Scientist: The target is an AraC family transcriptional regulator from Oscillospiraceae, possibly just one domain: MAKFEVRLDCRQALRLHGLWARSNDKSVARDIPRLTARYHQITGTGADTALPFFILSRNFEEKTRYFELFIGSVTENAKLEPLLLPEGQYGRIAVAPKLGFLWGPAIGGAKRWFYTKWLPGSGFQAVNLEYEYHTEKSLGKSPEIELFFAIRR

The starting minibinder has 69 residues: MYFFDFENDEEFERVEKAADRAAKYIKNNEVEELREHLSSLSDETREALLRFFALYGELKKLLEVLEKQ

The two are predicted to dock like this:
Amino acid sequence: MAKFEVRLDCRQALRLHGLWARSNDKSVARDIPRLTARYHQITGTGADTALPFFILSRNFEEKTRYFELFIGSVTENAKLEPLLLPEGQYGRIAVAPKLGFLWGPAIGGAKRWFYTKWLPGSGFQAVNLEYEYHTEKSLGKSPEIELFFAIRR
Amino acid sequence: MYFFDFENDEEFERVEKAADRAAKYIKNNEVEELREHLSSLSDETREALLRFFALYGELKKLLEVLEKQ
């Protein structure tokens, strides 16, 4: 099992603009690229010009396994929908892709580790909101993203 | 919440190791090795591995190597 360092961070609220979809564990692999492509079409951007880029999941329902998926950035656009990323405490983990290119297992593993290894016994509770934070580093030679997990005591 | 729900760490580690090996074969363009690797996995492990690769559109990379036959 991979090990990660969780950094605790108090964040101010941040306004994002993007696209929403209802998603689940079976469709998310199609929903993310579909929403991302639509975001780029609407904004006229590519991967390197839409930074910082957010891929956010909230309100996961265990019985149905559905959640709200949001993809967007800080740039306003009349055709995009707003999200107020809430102020509060977050756990942060840096994640690099496996072998420099494989993100899925790396991110999935980090999320599993956070919820099953770090969070139990930490004294915190999850607040059912998490996101990936993509920056220029994510596109570089030593690519890395950060995962943010909303938490509270 | 997480996208793949494994019952225990042993199950997760089995799939993770399988994905790591597949990624190595993909990176090195080792078509026959990749095909043999995928064929050797249980149906359950192979399905979980493919979901991992699909999560960020990385299934295309895997399929492109296999189509080089």
């Amino acid at each position: 099992m991979a090990k990660f360092e969780v950094r605790l961070d108090c964040r101010q609220a941040l306004r994002l603009h993007g696209l929403w979809a209802r998603s689940n564990d079976k469709s998310v692999a199609r929903d993310i690229p579909r929403l991302t492509a639509r975001y780029h079409q609407i904004t006229g951007t590519g991967a390197d010009t839409a930074l910082p880029f957010f891929i956010l999941s909230r309100n996961f329902e265990e019985k149905t396994r559905y959640f709200e998926l949001f993809i967007g950035s800080v740039t306003e656009n009349a055709k995009l929908e707003p999200l107020l990323l809430p102020e509060g405490q977050y756990g942060r983990i840096a994640v690099a892709p496996k072998l420099g290119f494989l993100w899925g297992p790396a991110i999935g593993g980090a999320k599993r580790w956070f919820y099953t290894k770090w969070l139990p016994g930490s004294g915190f509770q999850a607040v059912n909101l998490e996101y990936e934070y993509h920056t220029e580093k994510s596109l570089g030679k030593s690519p890395e993203i950060e995962l943010f997990f909303a938490i509270r005591r | 919440m997480y996208f793949f729900d494994f019952e225990n760490d042993e199950e997760f580690e089995r799939v993770e190791k399988a994905a790591d090996r597949a990624a190595k074969y993909i990176k090195n363009n080792e078509v026959e090795e990749l095909r043999e690797h995928l064929s050797s996995l249980s149906d359950e492990t192979r399905e979980a591995l493919l979901r991992f690769f699909a999560l960020y559109g990385e299934l295309k990379k895997l399929l492109e190597v296999l189509e080089k036959q």

Where do they meet?

Colleague: The structures and binding outcomes here all come from computation, not measurement. Binder helices 1, 3 and 4 gather around target Lys98 to Arg112, a largely hydrophobic loop followed by a glycine-rich helix. The binder's N-terminal loop reaches toward target Phe60, Phe67 and Tyr115.

Scientist: Call the best design so far the reference. What does A23V do to it?

Colleague: Computed binding drops sharply. Binder Ala23, in helix 1, rests against target Phe101, and with valine no reliable complex is predicted. The branched side chain may need more room.

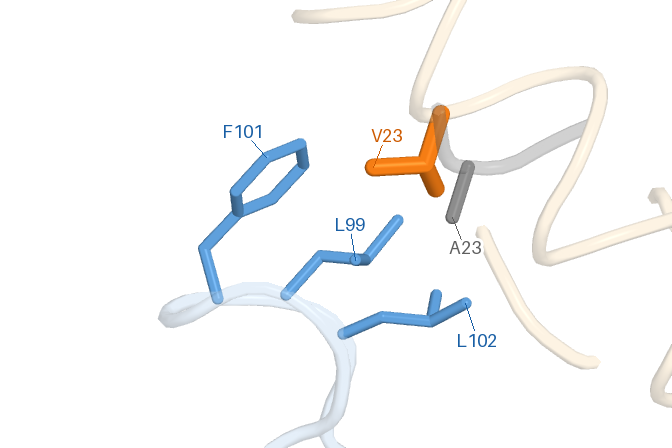
A23V beside target Leu99, Phe101 and Leu102, with the old side chain gray, the new orange and target residues blue. Dashes in these pictures mark polar contacts in a single prediction; the text counts only contacts that most of the models share.

Scientist: And Y56F+E58Y?

Colleague: The calculation strongly disfavors it and finds no convincing placement. Binder Tyr56 hydrogen-bonds to target Glu132, and binder Glu58 to the backbone of target Trp103 and Gly104. The variant removes both the hydroxyl and the carboxylate, so either could be responsible.

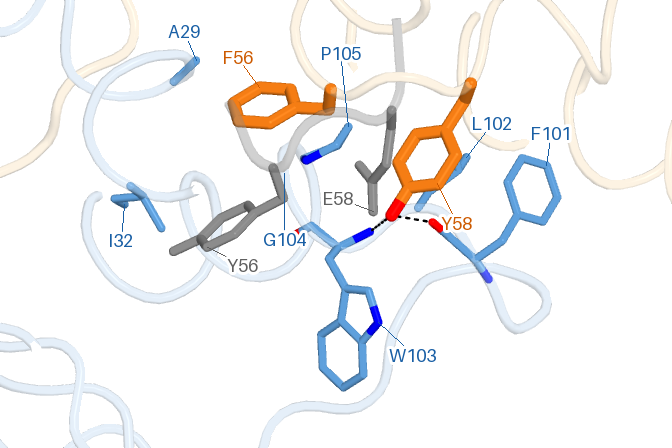
Y56F+E58Y with target Leu102, Trp103 and Gly104.

Scientist: What about M1Q+A54Q?

Colleague: Computed binding goes up, making this the reference. Binder Gln1 stays against target Phe60 and Tyr115 but loses methionine's contacts with target Ser57 and Phe67. In binder helix 3, Gln54 settles against target Ala29, which alanine only grazes. Neither change can be credited alone.

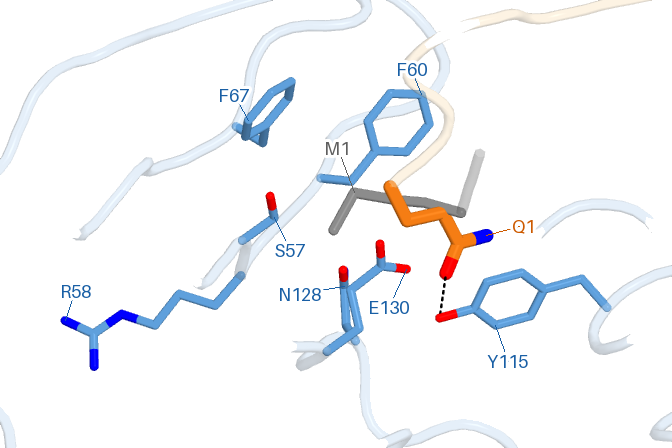
M1Q among target Ser57, Phe60, Phe67 and Tyr115.

Scientist: How does E13G+R51V fare?

Colleague: It is heavily disfavored, with no dependable pose. Binder Glu13 hydrogen-bonds to the backbone of target Met1, while binder Arg51 skims target Asp25 and Ala29. Glycine and valine are poorer helix formers, so the fold itself may suffer.

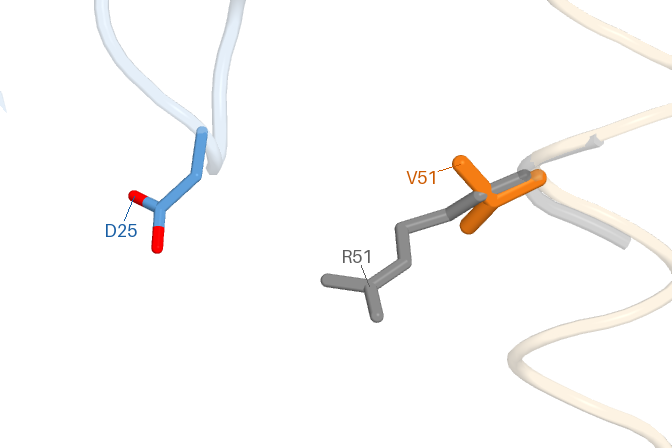
R51V near target Asp25.

Scientist: And K27E+Y56R?

Colleague: Computed binding falls steeply, and the docking becomes uncertain. Binder Lys27 only brushes target Leu99, whereas binder Tyr56 nestles against target Trp103, Gly104, Ile107 and Glu132. Arginine may fill that site poorly despite its complementary charge, though its effect is not isolated.

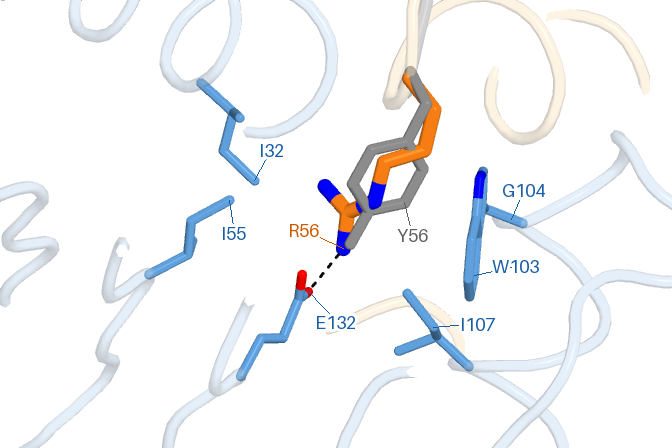
Y56R with target Trp103, Ile107 and Glu132.

Scientist: What happens with E16A?

Colleague: The calculation favors it, and it joins the reference. Binder Glu16, in helix 1, gives up a salt bridge to target Lys98, and alanine scarcely reaches target Pro105. Elsewhere, binder Tyr2 gains target Ser57, Phe60 and Phe67 as its neighbors lose contacts there. That rearrangement, or alanine's preference for helices, may outweigh the lost charge pair.

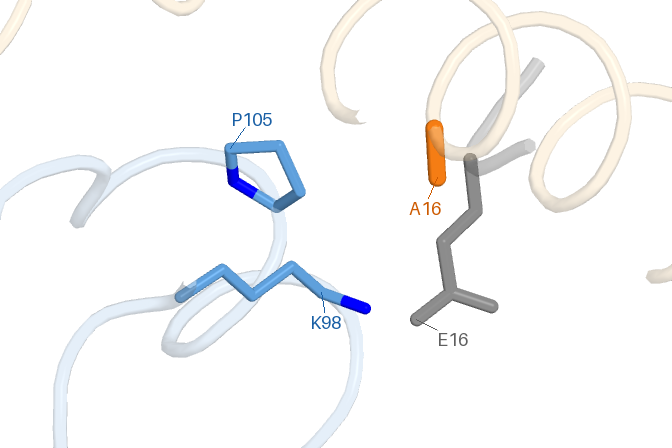
E16A beside target Lys98 and Pro105.

Scientist: And Y2H?

Colleague: Computed binding goes far down. Binder Tyr2 lies against target Phe60 and Phe67 and hydrogen-bonds to target Ser57 and Glu130. Histidine touches target Tyr115 instead, suggesting that the smaller ring cannot supply the same combination of packing and polar reach.

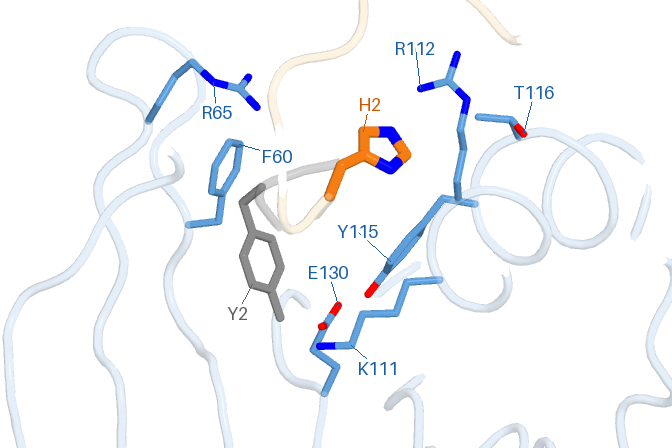
Y2H with target Phe60, Tyr115 and Glu130.

Scientist: What does N8S+D20Y do?

Colleague: It lowers computed binding. Binder Ser8 keeps the backbone hydrogen bond to target Arg112. In helix 1, binder Tyr20 trades aspartate's salt bridge with target Lys98 for packing against target Lys98 and Leu99. Binder Tyr2 also loses target Phe67, and binder Leu55 loses target Ile32. Either change could underlie the decline.

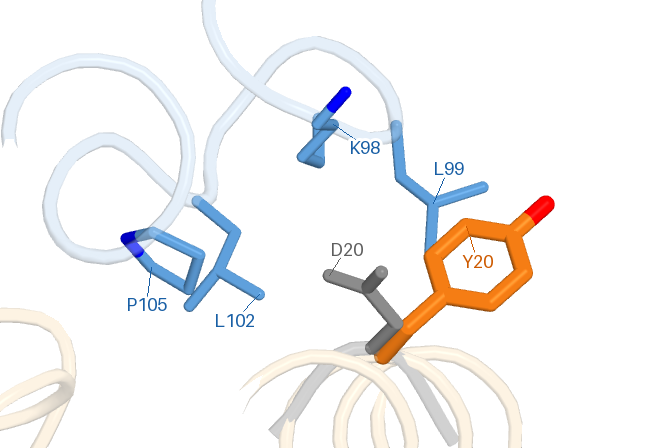
D20Y near target Lys98 and Leu99.

Scientist: How about E13F+I26F?

Colleague: This pair is strongly disfavored and yields no trustworthy complex. Binder Glu13 now hardly meets target Met1, while binder Ile26 leans on target Phe101. A ring at position 26 might crowd that contact, but both changes add bulk to helix 1.

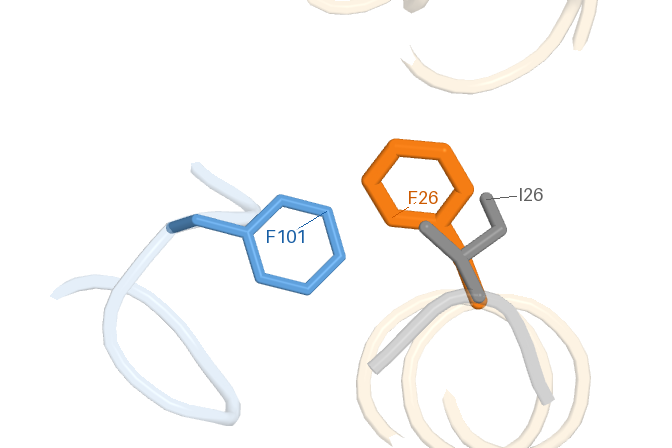
I26F laid onto the reference pose, beside target Phe101.

Scientist: And A23L+Y56W?

Colleague: Computed binding plunges, leaving no settled pose. Binder Ala23 fits against target Phe101 and Leu102, so leucine, like valine, may be too large. Tryptophan also enlarges binder position 56 and lacks the hydroxyl that bonds to target Glu132.

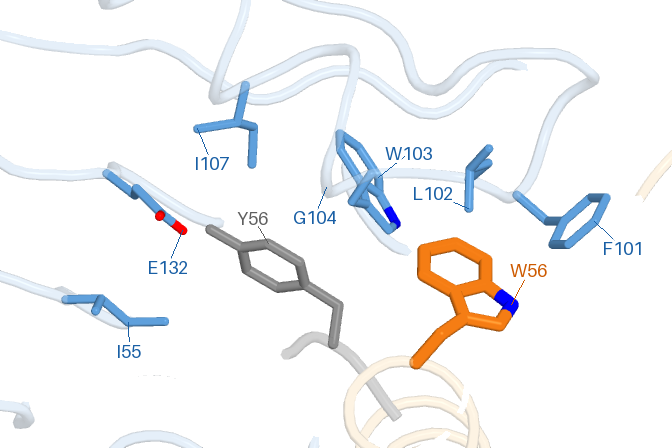
Y56W laid onto the reference pose, with target Trp103, Ile107 and Glu132.

Scientist: What about D5Y?

Colleague: The calculation disfavors it. Binder Asp5 sits near target Asp25, and tyrosine removes that like-charge pairing while adding contact with target Arg65. However, binder Tyr2 leaves target Ser57, Phe60 and Phe67, so a local gain seems to cost more elsewhere in the loop.

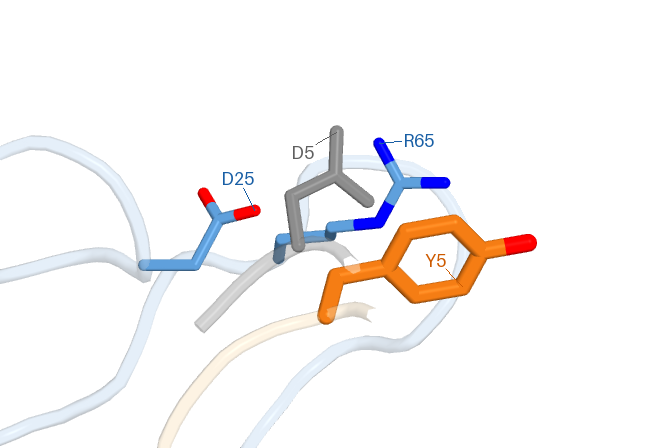
D5Y with target Asp25 and Arg65.

Scientist: And F12I+A19N?

Colleague: Computed binding is much lower, with no clear docking. Binder Phe12 covers target Gly108, Gly109 and Arg112. Glycines leave a helix surface open, which plausibly suits a flat ring better than isoleucine. Binder Asn19 also adds polarity where alanine grazes target Leu102 and Pro105.

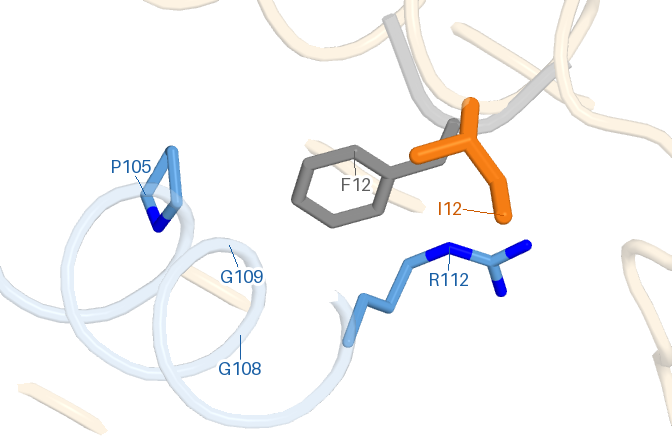
F12I laid onto the reference pose, by target Gly108, Gly109 and Arg112.

Scientist: How does Y2I+K61R come out?

Colleague: It is sharply disfavored. In binder helix 4, Arg61 meets target Phe101 just as lysine does. Binder Ile2 touches target Arg112 and loses tyrosine's aromatic contacts and hydrogen bonds, making it the likelier cause, in line with Y2H.

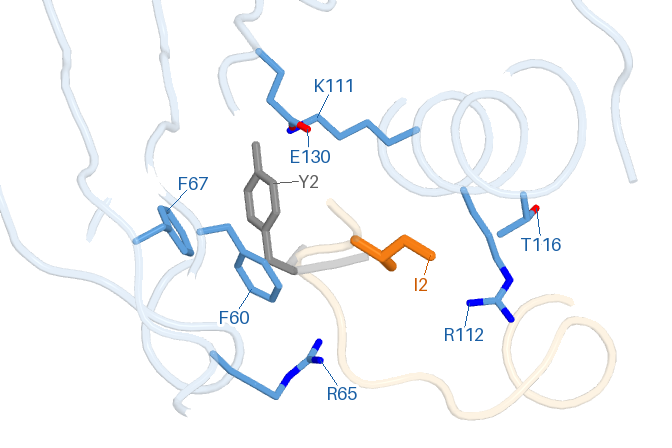
Y2I with target Phe60, Phe67 and Arg112.

Scientist: And D20Y+L55A?

Colleague: Computed binding rises, and both changes enter the reference. Binder Tyr20 loses the salt bridge but spreads across target Lys98, Leu102 and Pro105. Binder Ala55 keeps target Ala29 and releases Ile32, while binder Tyr2 gains hydrogen bonds to the backbone of target Asn59 and Phe60. Since D20Y is disfavored alongside N8S, the accompanying change appears to matter.

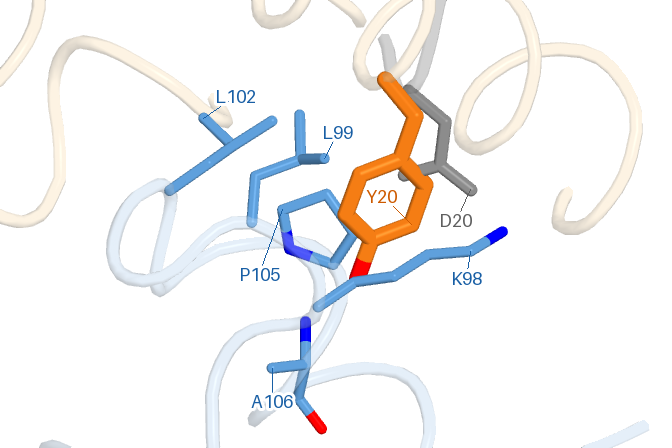
D20Y with target Lys98, Leu102 and Pro105.

Scientist: What does F12G+A55I do?

Colleague: It cuts computed binding severely, and no reliable arrangement emerges. Glycine removes the binder ring covering target Pro105, Gly108, Gly109 and Arg112, and may loosen helix 1. Binder Ile55 could also fit awkwardly beside target Ala29 because it branches near the backbone.

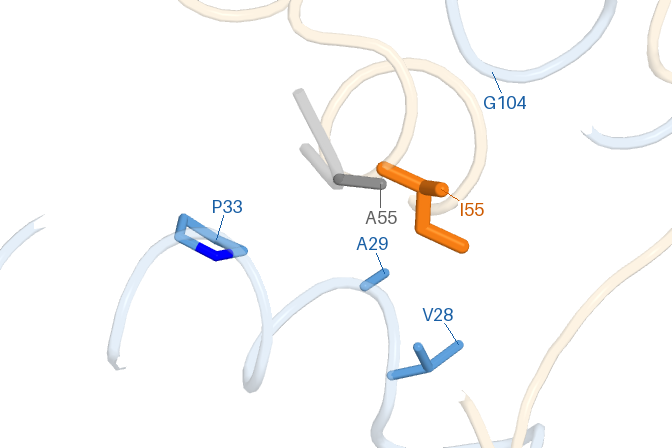
A55I laid onto the reference pose, near target Ala29 and Pro33.

Scientist: And Q54R+E58R?

Colleague: The calculation strongly disfavors it. Binder Arg54 gains a salt bridge to target Glu132 and exchanges target Arg30 for Ile32. Binder Arg58 meets target Phe101 but loses glutamate's hydrogen bonds to the backbone of target Leu102 and Trp103. That loss may outweigh the new charge pair.

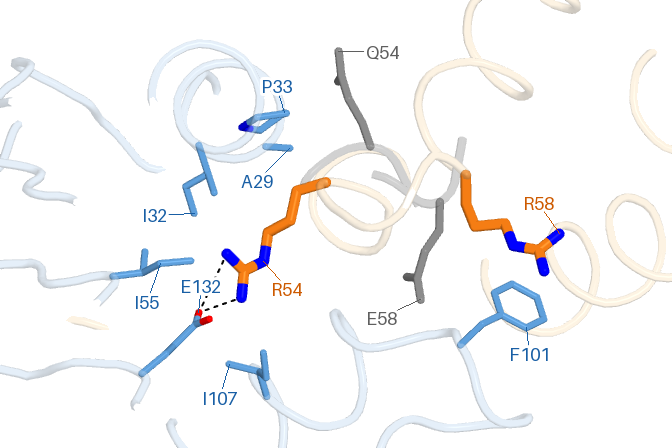
Q54R+E58R with target Ala29, Ile32, Phe101 and Glu132.

Scientist: How about Y20I+K24F?

Colleague: Computed binding is about level, so the reference stays. Binder Ile20 contacts target Lys98 and Leu99, giving up Leu102 and Pro105, and binder position 24 only skims target Leu99 either way. Tyrosine seems replaceable in this pairing.

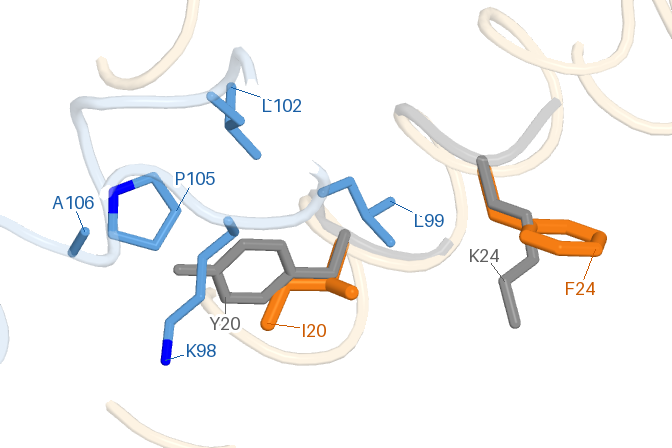
Y20I+K24F near target Lys98, Leu99 and Leu102.

Scientist: And E32K?

Colleague: Computed binding is essentially unchanged, and the change is not kept. Binder position 32, in helix 2, makes no lasting target contact with either charge, which probably explains the indifference.

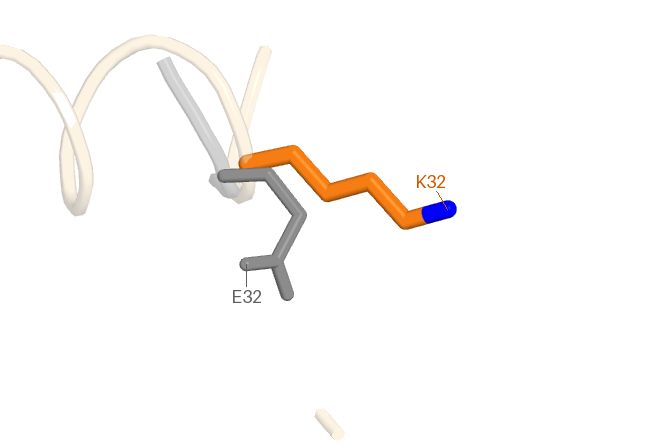
E32K, with no target residue close enough to draw.

Scientist: Which design stands best overall?

Colleague: The one carrying M1Q+E16A+D20Y+A54Q+L55A, whose computed binding is far above the start and whose interface is confidently predicted: QYFFDFENDEEFERVAKAAYRAAKYIKNNEVEELREHLSSLSDETREALLRFFQAYGELKKLLEVLEKQ

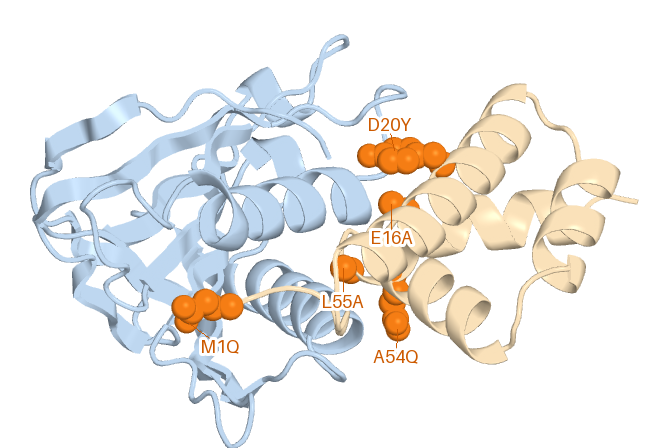
The final complex, with the target pale blue, the binder pale orange and side chains that differ from the start as orange spheres.

Scientist: So what does this target want from a binder?

Colleague: The predictions favor three aromatic binder residues: Tyr2 against target Phe60 and Phe67 with hydrogen bonds nearby, Phe12 over target Gly108 and Gly109, and Tyr56 beside target Trp103, bonding to Glu132. They also favor a small binder Ala23 against target Phe101, and binder Glu58 bonding to the backbone of target Leu102 and Trp103. Single changes support positions 2 and 23, while the others rest on paired changes. Binder Asp9 forms salt bridges with target Arg112 and Lys117, but is never varied.

Around that core, the calculation prefers alanine at binder position 16, Gln1 together with Gln54, and a hydrophobic residue at 20 together with Ala55. It disfavors variants that enlarge position 23, replace those aromatics or Glu58, or draw Tyr2 from its site, even when they offer an attractive new contact.